Student: The target is a STAS/SEC14 domain-containing protein from Maribacter.

Target sequence: MPVELTPRLQKDHLKIVLTGQRTLGQEGQEGIRIWTEITRLCEASNMNQILVRSKIEGRIPPSSMFEVAEAIDKLSFGKDFKIAGVGSNQIEYANLTFFENCASRLNYKIKLFLSESEALKWLLKKSH

Starting nanobody, numbered sequentially along the chain: QVQLVESGGGSVQAGGSLRLSCAASGVTFSDYAMGWFRQAPGKQREFVAAIRRGGSGTYYADSVKGRFTITRDNAKNTMYLQMDSLKPEDTAVYYCNAFILPPGEPLEEYWGQGTQVTVSS

Backbone model:
């Protein structure tokens, strides 16, 4: 199953569940497609607080992760957005950790968590 | 029944301009976010531009930024894509897209049939 995105609009955030298997050799393109779609959904729902629970299987090469982070920056994504990520397996948690480091250099408010409850506490807390 | 109908496609020389229109029926147009996608032969469909349901925000793919302008006229249930400084790599079928994500509901999404844009050297 290729990577699929399931959105649900909640009262105070947009919940995104990612599932499926990364396609070998297309991991960067898949990532860009997913984040372009998240941007569209945020704009359509007027949401700037996003919870992403990732259950994706498979590794993503570091060069592809950098490509995804750069594409997000070019889409103007995240300047007003706050993103909490939850990895559902060890490989995806490692992928998200690397992505968090790349995205933090672009001044996005992104943080990775092991549990959804902790992610929501951080996500819905007002800045400072 | 929801329908999106694109128009305004055609052939132009590089450096030329075209204006695409997307007329919507069967929906309350102002409730929907709108956008344009394109697909060249043998390639995946790619994002071009999007506009918020109230018209207050736009965003563009990097490859078209500064050359393309998306607008909407909610009174006419129509969205537009002004394409200036066209290049041969802009050649594609252009698709109109509308969607809404109601609270607690699945994504509701609609596509037009597409309109051909051909840019020759």
């Amino acid at each position: 199953m290729p990577v699929e995105l399931t959105p649900r609009l909640q009262k105070d955030h947009l919940k995104i569940v990612l599932t499926g298997q990364r396609t070998l050799g297309q991991e960067g393109q898949e990532g860009i497609r997913i984040w372009t779609e998240i941007t569209r959904l945020c704009e359509a729902s007027n949401m700037n607080q996003i919870l992403v629970r990732s259950k994706i299987e498979g590794r993503i090469p570091p060069s592809s992760m950098f490509e995804v982070a750069e594409a997000i920056d070019k889409l103007s994504f995240g300047k007003d957005f706050k993103i909490a990520g939850v990895g559902s397996n060890q490989i995806e948690y490692a992928n998200l950790t690397f992505f968090e480091n790349c995205a933090s250099r672009l001044n996005y408010k992104i943080k990775l968590f092991l549990s959804e409850s902790e992610a929501l506490k951080w996500l819905l807390k007002k800045s400072h | 029944q929801v329908q999106l109908v694109e128009s305004g496609g055609g052939s132009v020389q590089a450096g030329g301009s075209l204006r695409l229109s997307c007329a919507a029926s069967g929906v309350t147009f102002s409730d929907y976010a709108m956008g344009w996608f394109r697909q060249a032969p043998g390639k995946q469909r790619e994002f071009v531009a999007a506009i918020r349901r109230g018209g207050s925000g736009t965003y563009y793919a990097d490859s078209v930024k500064g050359r393309f302008t998306i607008t909407r006229d909610n009174a006419k249930n129509t969205m537009y894509l002004q394409m200036d400084s066209l290049k041969p790599e802009d050649t594609a079928v252009y698709y109109c897209n509308a969607f809404i994500l109601p609270p607690g509901e699945p994504l509701e999404e609609y596509w037009g049939q597409g309109t051909q844009v051909t840019v020759s050297s």

Every structure and binding outcome here comes from computation rather than experiment.

Will Leu101Ala + Gly104Ser, both in the binder's CDR3, let it engage the target more strongly in the predictions?

Tutor: No, less strongly. Leu101 rests against the target's Pro7 and Leu9, while Gly104 forms a backbone-to-backbone hydrogen bond with Leu9. The candidate has no reliable modelled placement. Losing hydrophobic bulk or glycine's flexibility could each matter, but the two changes cannot be separated. The starting design stays.

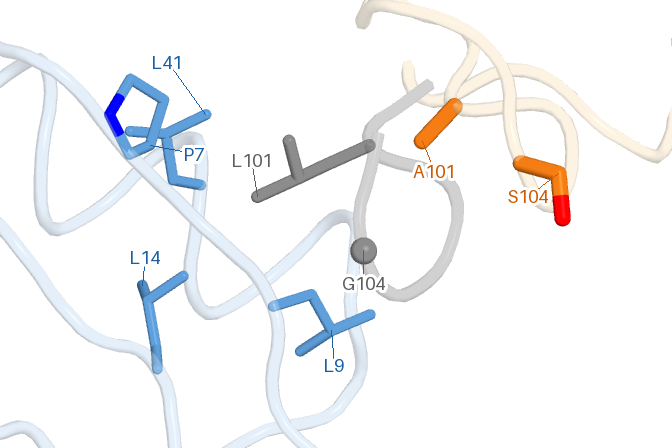
Leu101Ala + Gly104Ser overlaid on the earlier pose near target Pro7 and Leu9, with old side chains gray, new ones orange and target residues blue. Dashes in these pictures mark polar contacts in a single prediction; some don't hold up in repeat predictions, and the text doesn't count them.

Student: Characterise the predicted binding outcome of Phe99His.

Tutor: Impaired binding. Phe99, in CDR3, lies against Arg40, Leu41 and Ala44 on a target helix. Histidine keeps a ring but is smaller and more polar, which probably suits this largely nonpolar patch less well. Its position in the complex is uncertain, and the mutation is dropped.

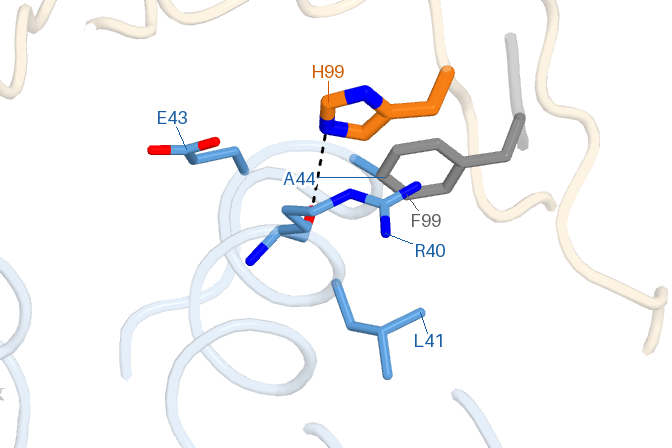
Phe99His beside target Arg40, Leu41, Glu43 and Ala44.

Student: Is the Ala50Met + Pro102Ser variant predicted to enhance binding?

Tutor: Yes, it enhances modelled binding. Ala50, in CDR2, has no consistent target contact, whereas methionine reaches the target's Arg40, Glu43 and Ala44. Position 102 only grazes target Leu9 either way. Elsewhere, binder Gln44 gains a hydrogen bond to Gln26, and binder Tyr59 meets Phe77. Methionine filling an empty space is a plausible explanation, though it is not tested alone. Both mutations enter the best design so far.

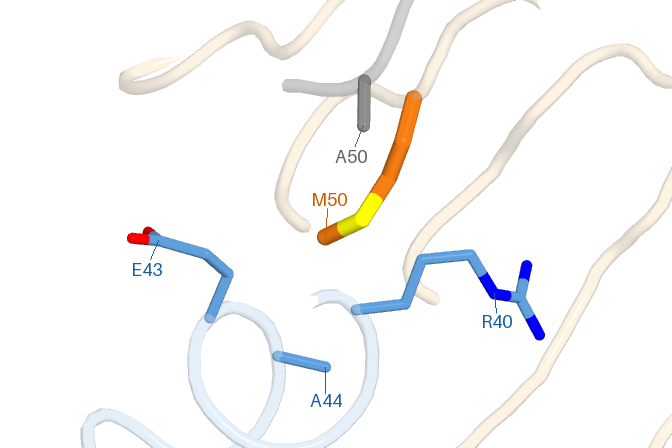
Ala50Met with target Arg40, Glu43 and Ala44.

Student: What does Leu101Arg do to predicted affinity?

Tutor: Reduces it sharply. In the best design so far, Leu101 leans on the target's Leu9. Arginine puts a long, charged side chain at that hydrophobic contact, and no dependable pose emerges. As this mutation comes alone, it suggests that the leucine itself matters, so Leu101 stays.

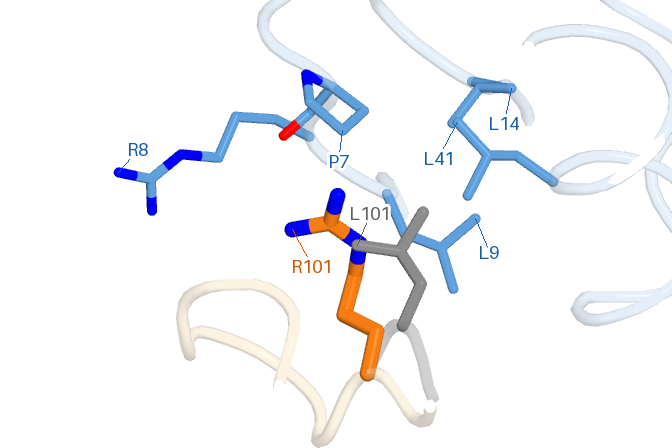
Leu101Arg superimposed on the earlier pose, near target Pro7, Arg8, Leu9, Leu14 and Leu41.

Student: Hypothetically, would Phe99Val + Leu101Gly make the modelled binding worse or better?

Tutor: Much worse. Valine shortens the side chain covering the target's Arg40, Leu41 and Ala44, and glycine removes the one touching Leu9. The binder cannot be placed with confidence. Stripping so much nonpolar surface from CDR3 is the likely cause, and neither change is kept.

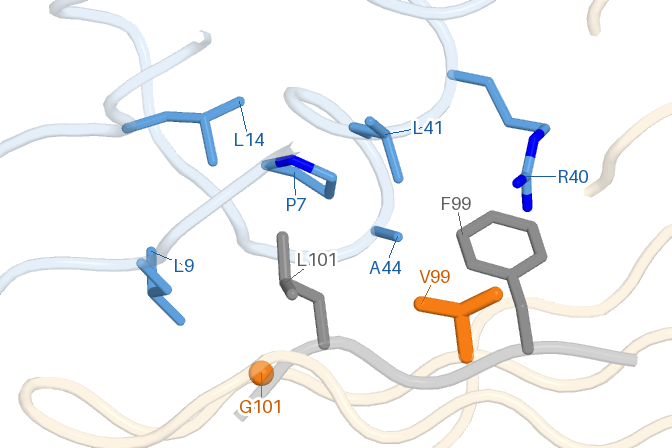
Phe99Val + Leu101Gly with target Pro7, Leu9, Leu14, Arg40, Leu41 and Ala44.

Student: Will Tyr59Gln + Leu101Tyr give stronger predicted engagement?

Tutor: No, far weaker. Tyr59, in CDR2, sits against the target's Thr39, Leu75, Ser76 and Phe77, and glutamine offers less hydrophobic surface there. Tyrosine at 101 may be too bulky beside target Leu9. Without a trustworthy pose, either could be responsible, and both are discarded.

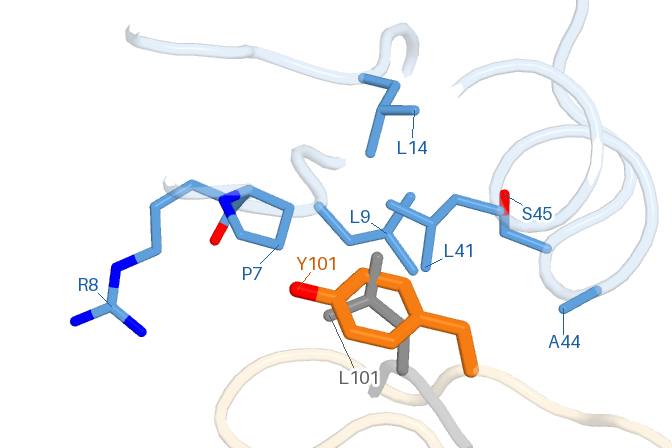
Leu101Tyr among target residues including Pro7, Leu9, Leu41 and Ala44.

Student: How would you characterise the computed outcome of Phe99Tyr?

Tutor: Severely impaired binding. Only a hydroxyl is added to the ring that contacts the target's Arg40, Leu41 and Ala44, yet the model finds no convincing arrangement. Together with the histidine result, this hints that the site favors a wholly nonpolar ring. Phe99 remains.

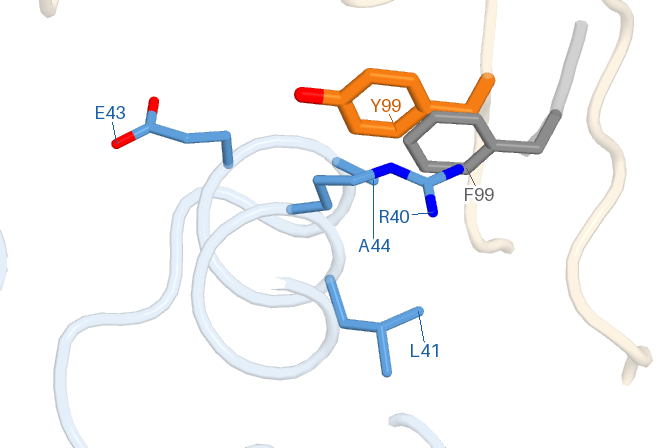
Phe99Tyr next to target Arg40, Leu41, Glu43 and Ala44.

Student: Does Pro106Leu enhance binding in the predictions?

Tutor: No, it reduces binding. Pro106, in CDR3, touches the target's Arg8, while leucine finds no lasting partner and the binder shifts. Binder Arg52 gains a salt bridge to Asp80, and Leu101 gains packing and a backbone hydrogen bond with Ala44. However, three binder contacts go: Gln44 to Gln26, Phe47 to Arg40, and Arg52 to the Glu43 backbone. Proline's rigidity may hold the loop in shape, and it is retained.

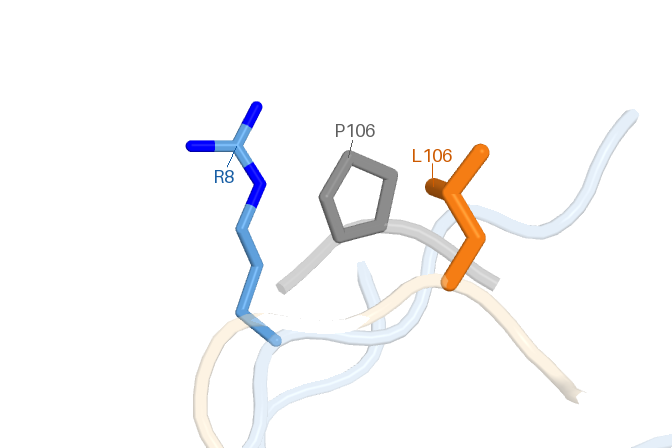
Pro106Leu and target Arg8.

Student: What does Tyr59Leu + Leu107Lys do to expected affinity?

Tutor: Raises it. Leu59 settles on the target's Thr39 and Arg40, where tyrosine touched Thr39, Leu75, Ser76 and Phe77. In CDR3, Leu107 only skims target Pro7, Glu37 and Leu41, whereas lysine forms a salt bridge with Glu37. That pairing may outweigh its closeness to the positive Arg40 and the loss of binder Lys65's hydrogen bond to Ser76. Neither mutation can take sole credit, and both join the best design so far.

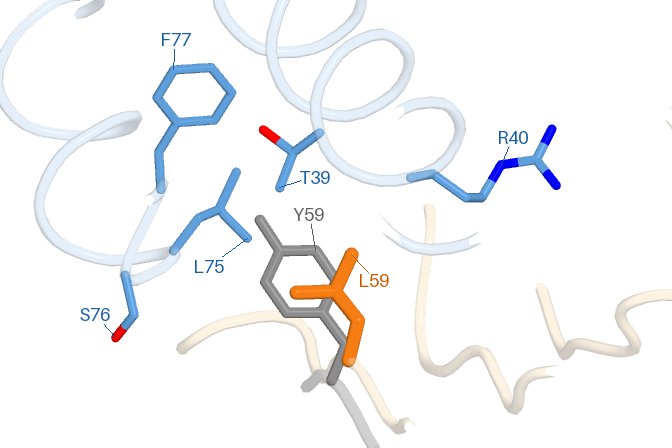
Tyr59Leu with target Thr39, Arg40, Leu75, Ser76 and Phe77.

Student: Would Ser102Ile + Gly104Thr make predicted binding worse or better?

Tutor: Worse. Isoleucine loses serine's faint contact with the target's Leu9. Threonine merely brushes Arg8 and Leu9, without glycine's backbone hydrogen bond. Binder Leu101 picks up Leu41, but Met50 leaves Ala44. Two beta-branched residues may restrict the loop's shape, and the pair is set aside.

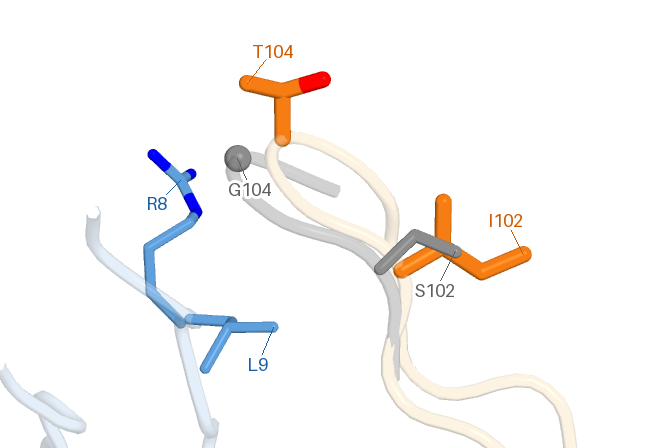
Gly104Thr and Ser102Ile near target Arg8 and Leu9.

Student: With Leu59 and Lys107 in place, will Phe99Tyr let the modelled binder engage more strongly?

Tutor: No, much less strongly. Phenylalanine still covers the target's Arg40, Leu41 and Ala44, and tyrosine again leaves the pose unresolved. The changes elsewhere do not seem to make the hydroxyl acceptable, so Phe99 stays.

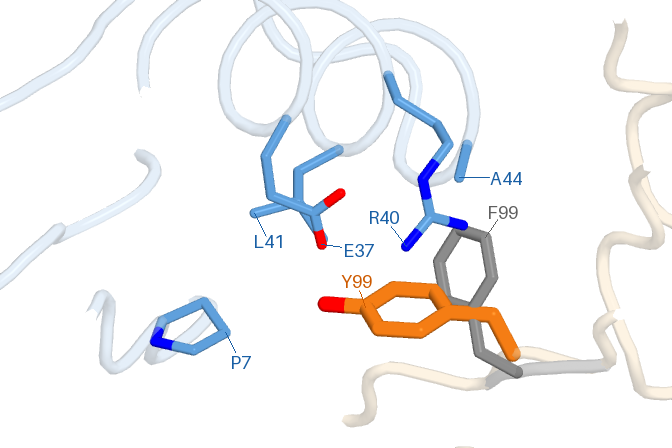
Phe99Tyr with target Pro7, Glu37, Arg40, Leu41 and Ala44.

Student: Characterise the predicted outcome of Leu59Tyr + Pro103Arg.

Tutor: Greatly impaired binding. The restored tyrosine makes no stable contact, giving up leucine's hold on the target's Thr39 and Arg40. Position 103, in CDR3, trades Leu9 for Gln10 and Lys11. The binder moves, losing Met50's contact with Ala44 and Arg52's salt bridge with Glu43. Arginine beside the target's lysine could be unfavorable, but the causes are entangled. Neither mutation is kept.

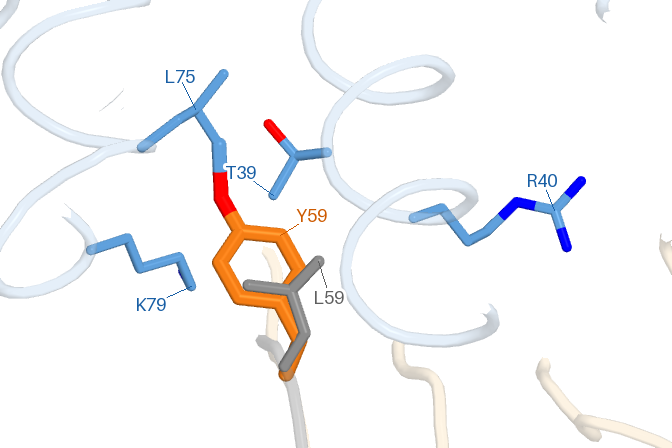
Leu59Tyr near target Thr39, Arg40, Leu75 and Lys79.

Student: Is Gly104Ala expected to enhance binding?

Tutor: No, it reduces predicted binding greatly. One added methyl group costs the backbone hydrogen bond to the target's Leu9, and alanine makes no regular contact in return. Binder Asp62 also comes away from Lys74. Glycine can adopt backbone angles that other residues resist, and this isolated change suggests the loop needs that freedom. Gly104 is retained.

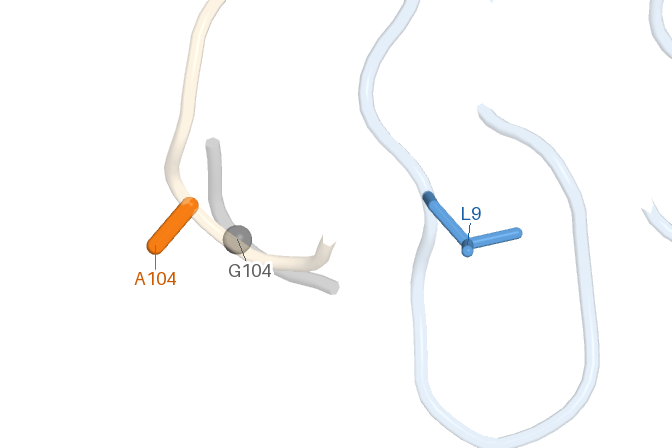
Gly104Ala beside target Leu9.

Student: What does Met50Asp + Gly104Val do to computed affinity?

Tutor: Reduces it steeply. Aspartate touches the target's Arg40 and forms a salt bridge with it, but gives up methionine's contacts with Glu43 and Ala44. Binder Glu109 loses its own bridge to Arg40, so one pairing simply replaces another. Valine forfeits the hydrogen bond to target Leu9, as alanine did, which could alone account for the decline. Both are rejected.

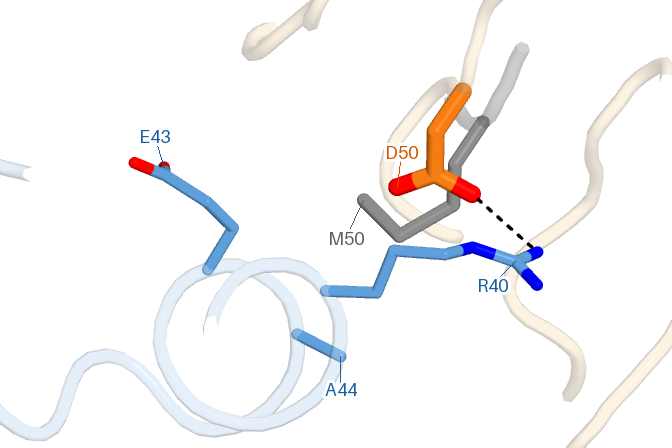
Met50Asp with target Arg40, Glu43 and Ala44.

Student: Hypothetically, would Phe99Gly + Pro103Ser be worse or better for predicted binding?

Tutor: Far worse. Glycine removes the ring from the target's Arg40, Leu41 and Ala44, and serine replaces the proline resting on Leu9. No credible pose results. Earlier candidates make the missing ring the main suspect, although serine may contribute. The best design so far is unchanged.

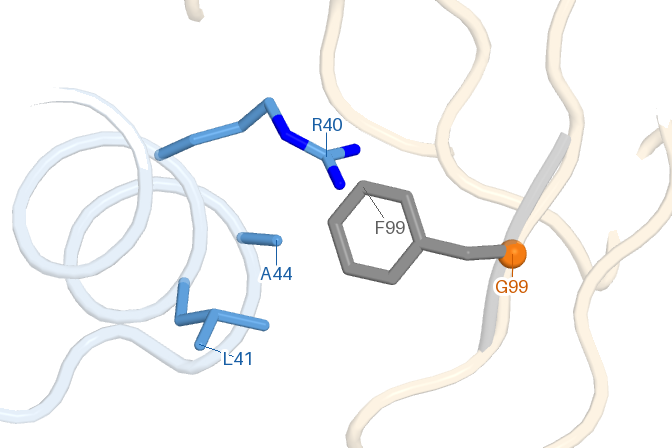
Phe99Gly laid onto the earlier pose by target Arg40, Leu41 and Ala44.

Student: Will Phe99Val + Lys107Leu strengthen modelled engagement?

Tutor: No, it becomes much weaker. Valine hardly reaches the target's Arg40 and Ala44, and Leu107 exchanges the Glu37 salt bridge for a glancing contact with Leu41. The pose slides: binder Leu101 meets Ser45, while Met50 loses Ala44 and Arg52 loses its bond to the Glu43 backbone. Both packing and charge pairing probably suffer, and neither change carries forward.

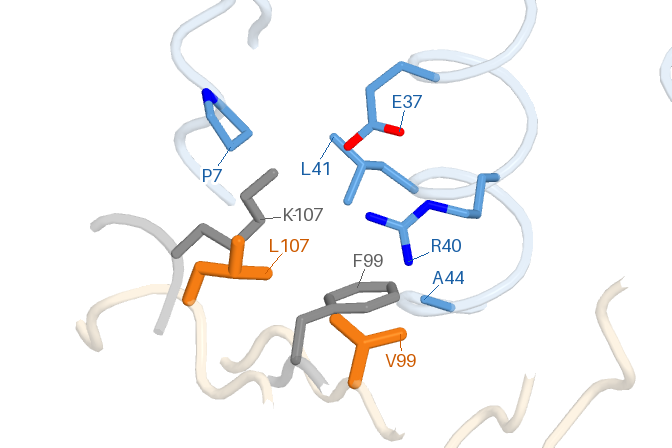
Phe99Val + Lys107Leu among target Pro7, Glu37, Arg40, Leu41 and Ala44.

Student: Characterise the predicted binding outcome of Pro103Leu.

Tutor: Improved binding. Proline contacts the target's Leu9, whereas leucine extends to Gln10 and Lys11, probably lying along the carbon portions of their side chains. Arginine reached the same pair, but with a positive charge and a second mutation. Here the gain belongs to one change, and Leu103 enters the best design so far.

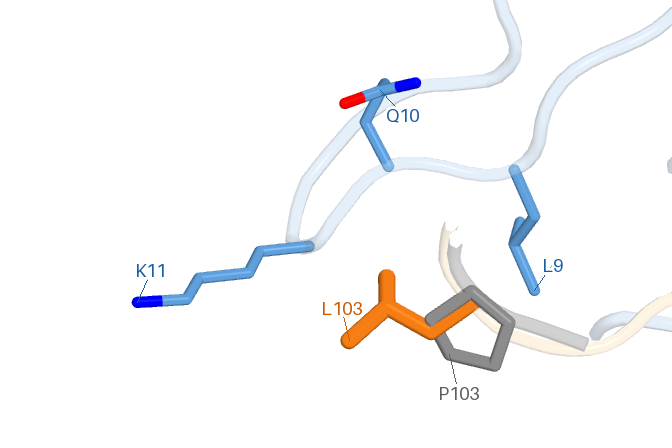
Pro103Leu with target Leu9, Gln10 and Lys11.

Student: Alongside Leu103, does Phe99Tyr enhance predicted binding?

Tutor: No, it reduces it greatly. This time tyrosine keeps phenylalanine's contacts with the target's Arg40, Leu41 and Ala44, and adds hydrogen bonds to Arg40, including its backbone. Binder Leu101 gains Pro7, while Gln44 loses its bond to Gln26. These contacts do not explain so large a drop, and they show that extra hydrogen bonds need not improve a design. Phe99 stays.

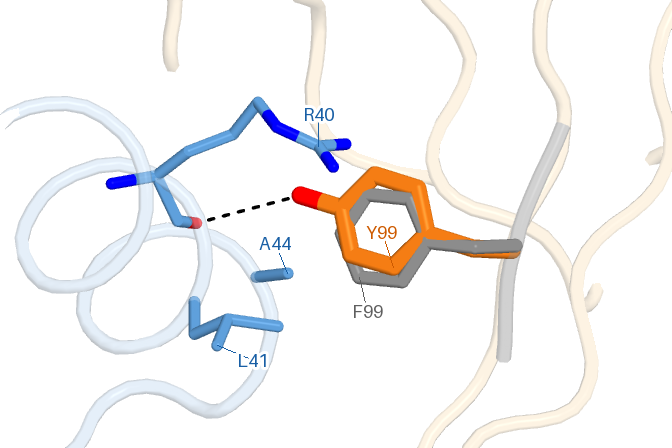
Phe99Tyr against target Arg40, Leu41 and Ala44.

Student: Which design comes out best overall?

Tutor: The one carrying Ala50Met + Tyr59Leu + Pro102Ser + Pro103Leu + Leu107Lys. It is predicted to bind far better than the start, with a confidently modelled interface.

Its sequence: QVQLVESGGGSVQAGGSLRLSCAASGVTFSDYAMGWFRQAPGKQREFVAMIRRGGSGTLYADSVKGRFTITRDNAKNTMYLQMDSLKPEDTAVYYCNAFILSLGEPKEEYWGQGTQVTVSS

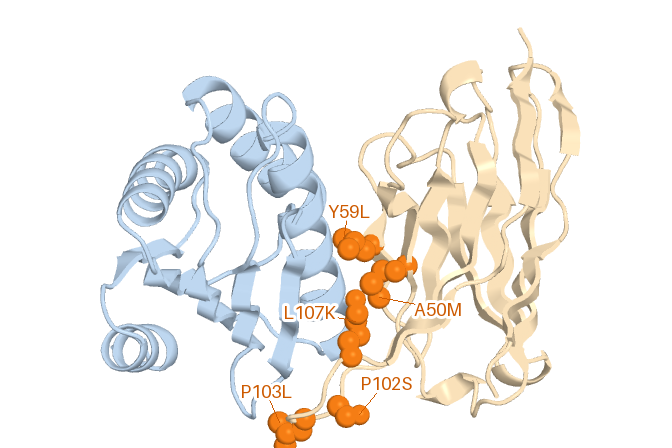
The whole final complex, with the target pale blue, the binder pale orange and side chains that differ from the start as orange spheres.

Student: What does this target want from a binder?

Tutor: The predictions favor nonpolar packing around the target's Arg40 helix. Binder Phe99 is central, joined by Met50, Leu59 and the framework's Phe37 and Phe47. Polar partners complete that site: binder Asn97 and Glu109 meet Arg40, Arg52 pairs with Glu43, and Lys107 pairs with Glu37. Positions 50, 59 and 107 improved only within double mutations, so their individual value is less certain.

Along the target's Arg8 to Lys11 stretch, the predictions favor binder Leu101 on Leu9, Leu103 on Gln10 and Lys11, Gly104 for the backbone hydrogen bond, and Pro106 against Arg8. They argue against shrinking the binder's ring at 99 or making it polar, putting a positive charge at 101, adding a side chain at 104, or swapping Pro106 for leucine.